Interface edits in a minibinder against an Aspergillus putative gamma-glutamylcyclotransferase

A phenylalanine on a helix near the C-terminus marks the site on this target, a putative gamma-glutamylcyclotransferase from Aspergillus. The site also includes other nonpolar side chains, a glycine-rich loop and several charged residues.

Target sequence: MQWKEGYPLDFKEALKTPSEAEISRLMSRFSQTPRFVYGALMLPTVLKHFVSMPQHAKVDMVPATLRGFKLYKIAEGGLPTIVRSKGETSEVEGMLIFGLDDEQRNSIFELESGGGLTEYTAVQVQVHQKDVVGRYRVKDTRSFDAGTFIWSDHTTHLLTAVATSSWDLDDFLAGQFYENIVKIQNRS

Starting binder sequence: MSLEEFREFVRELLDAPQEIFDRMEDDDDDDDDDEDDEKFLRLWFKLWVWGQKLLVKFKLNNAR

The two are predicted to dock like this:
Amino acid sequence: MQWKEGYPLDFKEALKTPSEAEISRLMSRFSQTPRFVYGALMLPTVLKHFVSMPQHAKVDMVPATLRGFKLYKIAEGGLPTIVRSKGETSEVEGMLIFGLDDEQRNSIFELESGGGLTEYTAVQVQVHQKDVVGRYRVKDTRSFDAGTFIWSDHTTHLLTAVATSSWDLDDFLAGQFYENIVKIQNRS
Amino acid sequence: MSLEEFREFVRELLDAPQEIFDRMEDDDDDDDDDEDDEKFLRLWFKLWVWGQKLLVKFKLNNAR
């Protein structure tokens, strides 16, 4: 997922390719399985609001790619979901979140699995990391076990396929809901 | 409920709270209001996610 002009600064920071040292630190600090997200929770402001993290806190999240899935929109409201796909180019770009406690993971589970039609599943995601060999910077790919939320295959025909591998955040970032979260956080 | 009626309901649910948040901005006398606003926004986010799923369920329930 590429940074775009107009993204919030905290998301721009989260989109940076992590170093090998940073990834190793995250793995050593956190024993709980990280969560792969591909919708509004990719935005640090939204995630912190939803799971009741302090807004000054840094979220330990990194860009990740999930292969073997394809991005869809649930309805005209444009919120995303993902469906298992056998296509060679089927992939979803999102964020891998470390350091969620039990209550925070349960809050995300209620959001994503509530109302049915979606389910929690274990997946492997790919993370690009910077590695340094002498003076030379090298990008490398590393696999992580993660939890994520996927759509039921039997109702995929009711969803709208998305041509891209990442959810387009422009409408959400311009919307009332995101603006209202920012307003409340600026009061604290 | 028709699909068009349900679409309007979801749209209103997603767009309606601006008057509520405008009232919250004008009533700045109590710190507990910030906590209530955060709870309200979390509830609206859930309803927004679940409302889109209800659109799918509604189409399934109307299929023959």
């Amino acid at each position: 997922m590429q940074w775009k002009e107009g993204y919030p600064l905290d998301f721009k920071e989260a989109l940076k390719t992590p170093s090998e040292a940073e990834i190793s630190r995250l793995m050593s600090r956190f024993s709980q399985t990280p969560r792969f997200v591909y919708g509004a929770l990719m935005l640090p402001t939204v995630l912190k609001h939803f799971v009741s993290m302090p807004q000054h806190a840094k979220v330990d999240m990194v860009p990740a790619t999930l292969r073997g899935f394809k991005l869809y929109k649930i309805a005209e409201g444009g919120l995303p979901t993902i469906v298992r796909s056998k296509g060679e180019t089927s992939e979803v770009e999102g964020m891998l979140i470390f350091g969620l406690d039990d209550e925070q993971r349960n809050s995300i589970f209620e959001l994503e699995s509530g109302g049915g039609l979606t389910e929690y599943t274990a997946v492997q995601v790919q993370v690009h990391q910077k590695d340094v060999v002498g003076r030379y910077r090298v990008k490398d790919t590393r696999s992580f076990d993660a939890g994520t939320f996927i759509w039921s295959d039997h109702t995929t025909h009711l969803l709208t396929a998305v041509a891209t591998s990442s959810w387009d955040l422009d409408d959400f970032l311009a919307g009332q809901f995101y603006e209202n979260i920012v307003k409340i956080q600026n009061r604290s | 409920m028709s699909l068009e009626e349900f679409r309007e309901f979801v749209r209103e649910l997603l767009d309606a709270p601006q008057e509520i948040f405008d009232r919250m901005e004008d009533d700045d006398d109590d710190d507990d209001d910030d906590e209530d606003d955060e709870k309200f926004l979390r509830l609206w986010f859930k309803l927004w996610v679940w409302g889109q799923k209800l659109l799918v369920k509604f189409k399934l329930n109307n299929a023959r």

All structures and changes in binding described here are computational predictions, not observations. The binder has two helices, and the second makes most of the contacts. Each design carries edits to the best binder so far, called the reference.

(1) V56→Q and K57→G alter the second helix, where V56 rests against target I74, L117, W151 and L158, and K57 touches L117 and hydrogen-bonds to the G115 backbone. The design is a poorer predicted binder than the starting reference. It cannot be placed reliably on the target; lost nonpolar packing or a helix loosened by glycine could be responsible.

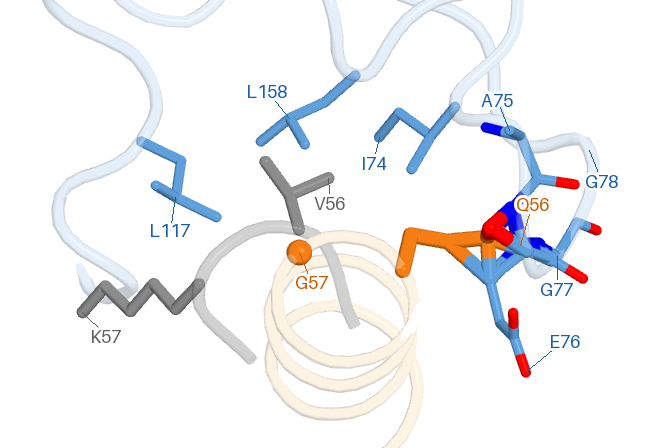
V56→Q and K57→G near target I74, L117 and L158, with old side chains gray, new ones orange and target residues blue. Each close-up shows one of several predicted models, with close polar atoms joined by dashes; a bond that most other predictions lack is treated as absent in the text.

(2) E25→K and K53→E reverse two charges. E25 forms a salt bridge with target K183, while K53 hydrogen-bonds to target T118 and the backbone of E112, G114 and G116. Predicted binding is essentially unchanged, and the reference stays. K25 now faces a like charge, but E53 hydrogen-bonds to the target backbone at G116 and L117, suggesting that this loop can accommodate either charge.

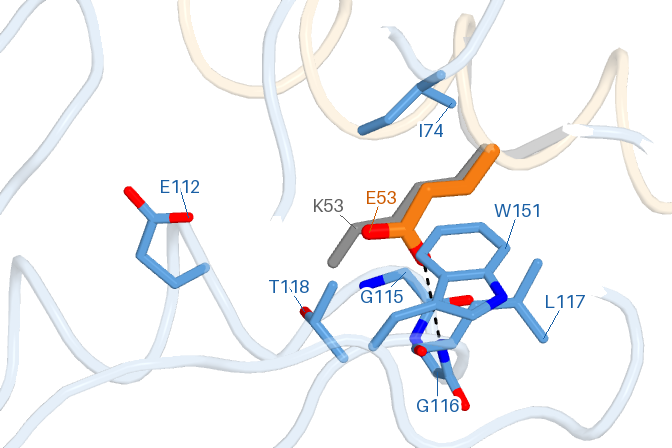
K53→E beside target G115, G116, L117 and W151.

(3) F21→M replaces a ring lying against target N180 and I184, and F45→Y modifies one surrounded by target A40, V46, F50, L111 and F177. The pair gives a poorer predicted binder, with no dependable bound arrangement. The nonpolar pocket may disfavor a hydroxyl, although methionine could also contribute.

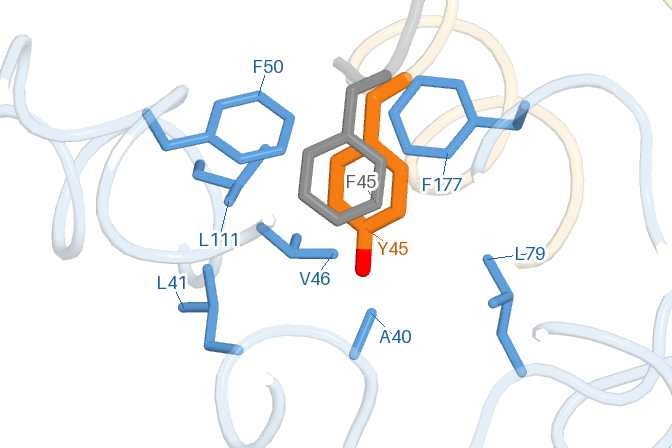
F45→Y among target V46, F50, L111 and F177.

(4) L41→K and K46→N come next. Binder L41 contacts target H49, N180, I181 and I184; K46 touches F50 and pairs with E110. This design is a poorer predicted binder, and its position on the target is uncertain. Plausible costs are a charge in largely nonpolar surroundings and a lost salt bridge.

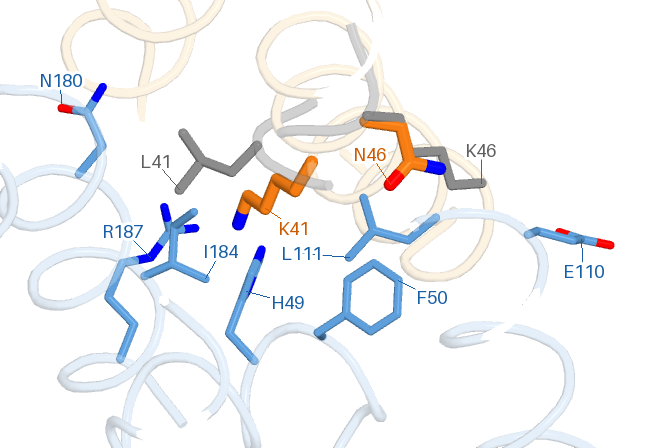
L41→K and K46→N with target H49, F50, E110 and I184.

(5) L41→E changes the same leucine, while W50→D removes a tryptophan that touches target G114 and hydrogen-bonds to the L111 backbone. The result is a poorer predicted binder. No reliable complex emerges, but either carboxylate would probably be costly to bury.

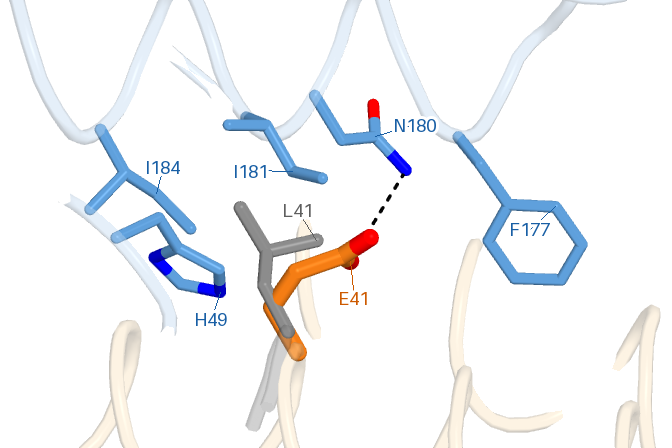
L41→E near target H49, N180, I181 and I184.

(6) D37→A removes an acid that touches target I184 and pairs with R187, and L60→A shortens a residue resting on target T155. The design is a better predicted binder and becomes the reference. Both alanines only graze the target, while binder E25 gains contact with R187. The contacts explain little; alanine's preference for helices may help.

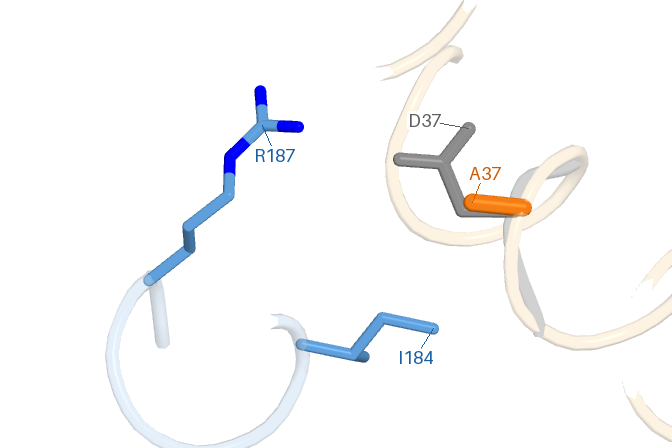
D37→A beside target I184 and R187.

(7) D28→I changes a loop residue with no steady target contact, and E38→A trims one lying against target H49 and I184. A better predicted binder results, and both edits are carried forward. I28 reaches target R187, A38 makes little contact, and binder D34 exchanges its salt bridge with R187 for packing. The added packing or a less crowded acidic stretch may account for the gain.

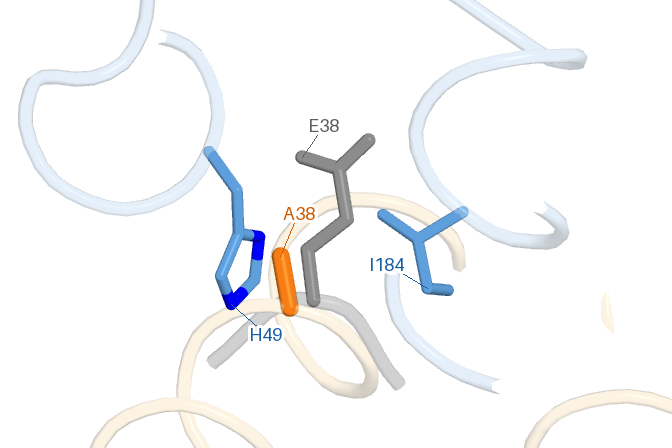
E38→A beside target H49 and I184.

(8) Q18→I and R42→Y replace two hydrogen-bonding residues. Q18 bonds to target N180; R42 bonds to target S52 and the H49 backbone, and lies against H49 and F50. This is a far poorer predicted binder. Y42 keeps only F50, I18 meets N180, K183 and I184, and binder F21 loses its packing there. Lost arginine bonds and a displaced first helix are both possible causes.

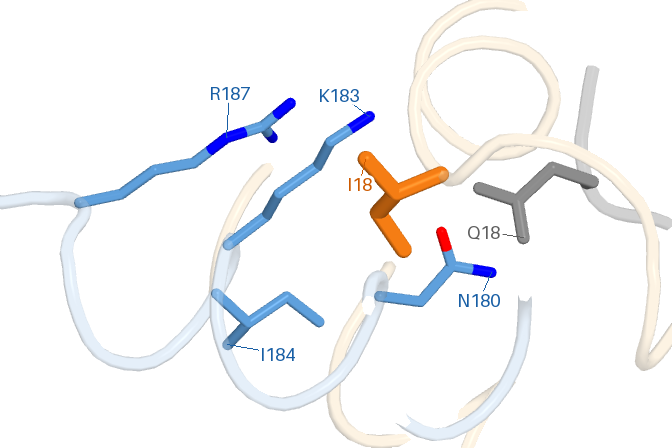
Q18→I near target N180, K183 and I184, with the old binder superimposed on the new pose.

(9) R7→N removes a salt bridge to target E76, and L41→F enlarges a residue touching target H49, F177, N180 and I181. Compared with the reference, the design is a poorer predicted binder. N7 hydrogen-bonds to E76, while F41 touches only N180 and I184, so the ring may fit less well than leucine.

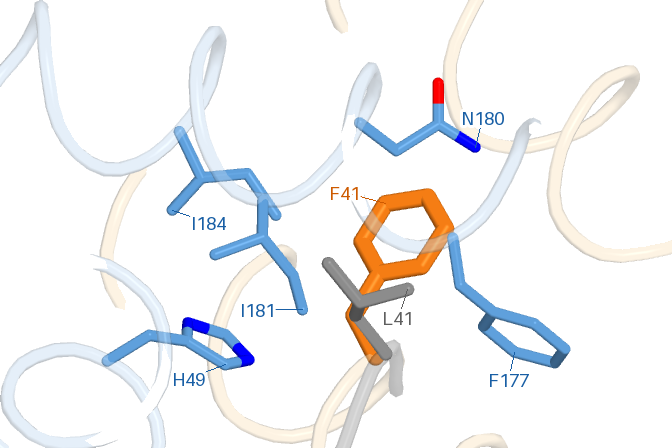
L41→F among target H49, F177, N180, I181 and I184.

(10) R42→Q alters the arginine at target H49, F50 and S52, and K53→W replaces the lysine bonded to the target's glycine-rich loop and T118. Together they make a far poorer predicted binder. Q42 retains H49 and F50 but loses S52; W53 lies against I74, G114, L117, T118 and W151 without the lysine's hydrogen bonds. Extra packing apparently cannot replace the polar contacts lost at the two positions.

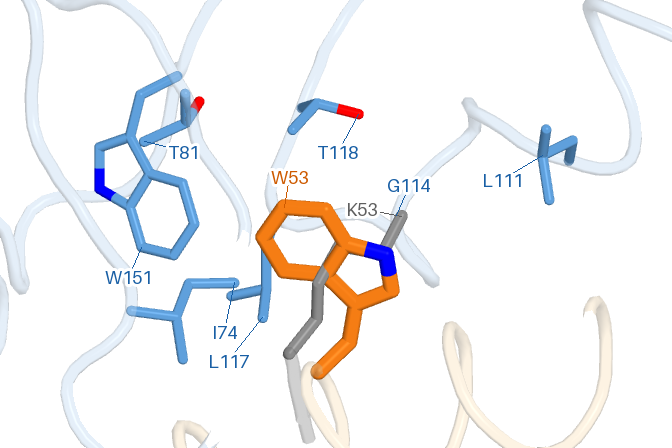
K53→W with target I74, G114, L117, T118 and W151.

(11) W50→F and Q52→G remove side-chain hydrogen-bond donors. W50 bonds to the target backbone at E110 and L111, while Q52 bonds to that of G77 and touches L79. The design is a poorer predicted binder. F50 of the binder keeps contact with target G115, and G52 only brushes I74. The missing bonds, or glycine's flexibility, probably matter.

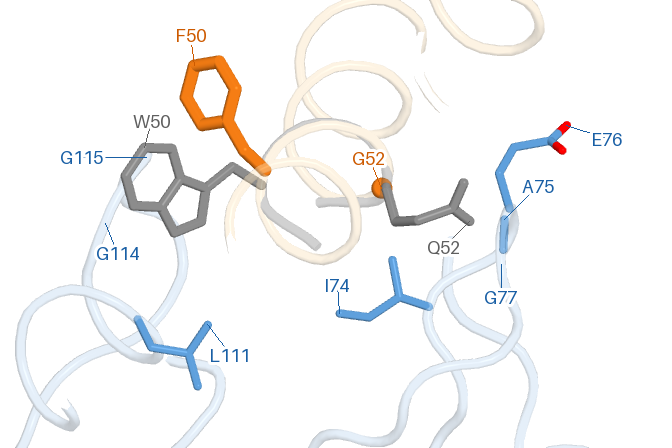
W50→F and Q52→G near target I74, G77, L111 and G115.

(12) R7→K changes the arginine paired with target E76, and D34→V changes an acid resting against target R187. This better predicted binder becomes the reference. K7 scarcely reaches E76, while V34 keeps the R187 contact. Valine may suit the arginine's aliphatic stem, though neither edit is tested alone.

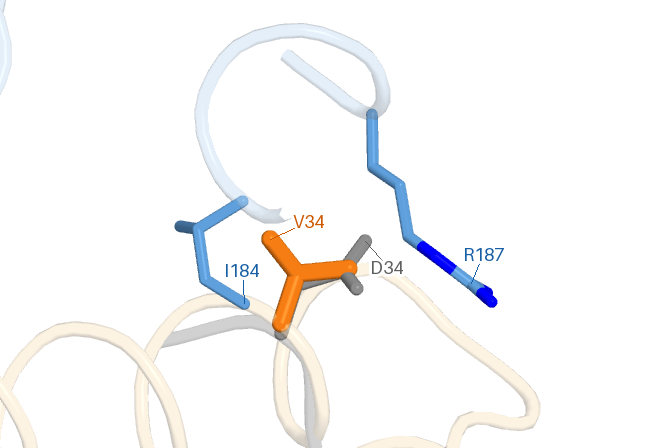
D34→V beside target I184 and R187.

(13) F45→I replaces the ring touching target F50, L111, F172 and F177, and K59→A shortens a lysine that only skims target L158. The outcome is a better predicted binder, and both edits are kept. I45 sits against F50, F177 and I181, while A59 stays marginal. A compact, fully nonpolar side chain may suit the pocket, or alanine may steady the helix.

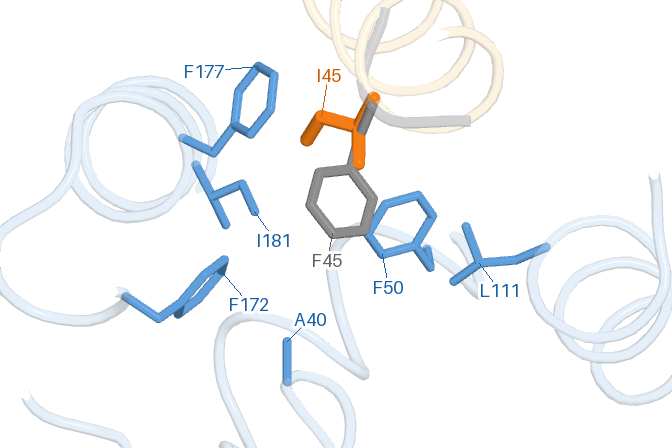
F45→I among target F50, L111, F172, F177 and I181.

(14) L41→E returns, now with W48→Y. The leucine contacts target H49, N180 and I181, and the tryptophan covers target G77, L79 and F177. The design is a poorer predicted binder. E41 hydrogen-bonds to N180 and trades I181 for I184, while Y48 loses G77. A partly buried charge and a smaller ring could each be costly.

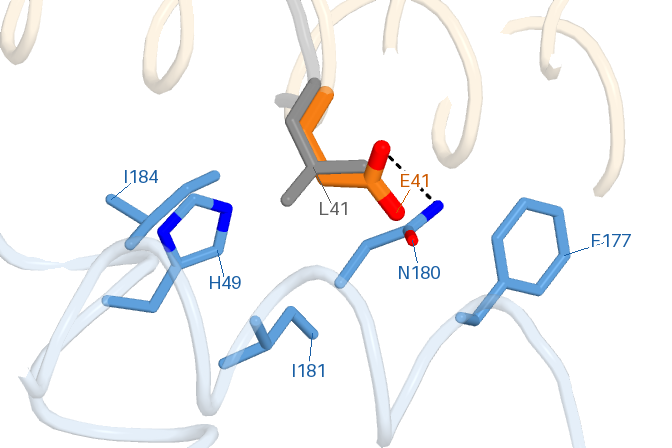
L41→E with target H49, N180, I181 and I184.

(15) W44→K accompanies W48→Y, changing both tryptophans that touch target F177. The combination is a poorer predicted binder than the reference. K44 hydrogen-bonds to target Q176 instead, Y48 keeps L79 and F177, and binder L14 loses Q176 and F177. Thinner nonpolar cover around F177 is a likely reason.

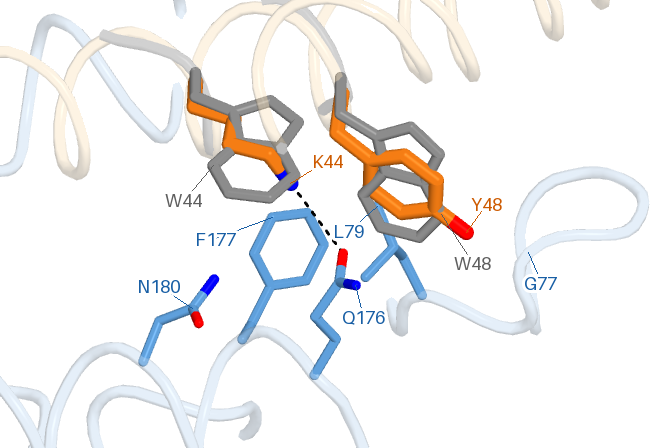
W44→K and W48→Y near target G77, L79, Q176 and F177.

Design 13 is the best overall, a far better predicted binder than the start, with a confidently modelled interface. It carries R7→K, D28→I, D34→V, D37→A, E38→A, F45→I, K59→A and L60→A.

Final binder sequence: MSLEEFKEFVRELLDAPQEIFDRMEDDIDDDDDVEDAAKFLRLWIKLWVWGQKLLVKFAANNAR

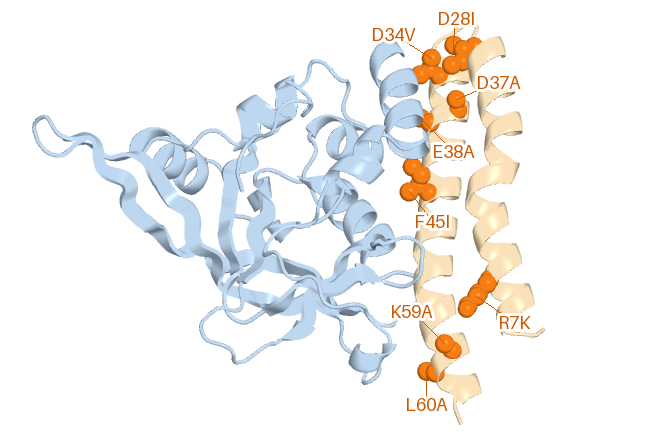
The final complex, with the target pale blue, the binder pale orange and side chains that differ from the start as orange spheres.

Because all edits come in pairs, preferences at single positions remain inferences. The predictions favor a nonpolar core on the binder's second helix: leucine at 41, isoleucine at 45 and tryptophans at 44 and 48, together covering target H49, F50, L79, F177 and I181. Binder F21 and V56 extend this packing at either end. Around the core, they favor side chains that hydrogen-bond to the target backbone, namely binder R42, W50, Q52 and K53, although glutamate appears tolerated at 53. Near target I184 and R187, they favor aliphatic residues or alanine over acids at binder positions 28, 34, 37 and 38. The changes to avoid are those seen in poorer predicted binders, chiefly a charge or ring at 41, tyrosine at 45 or 48, replacement of R42 or W50, tryptophan at 53, and glycine within the second helix.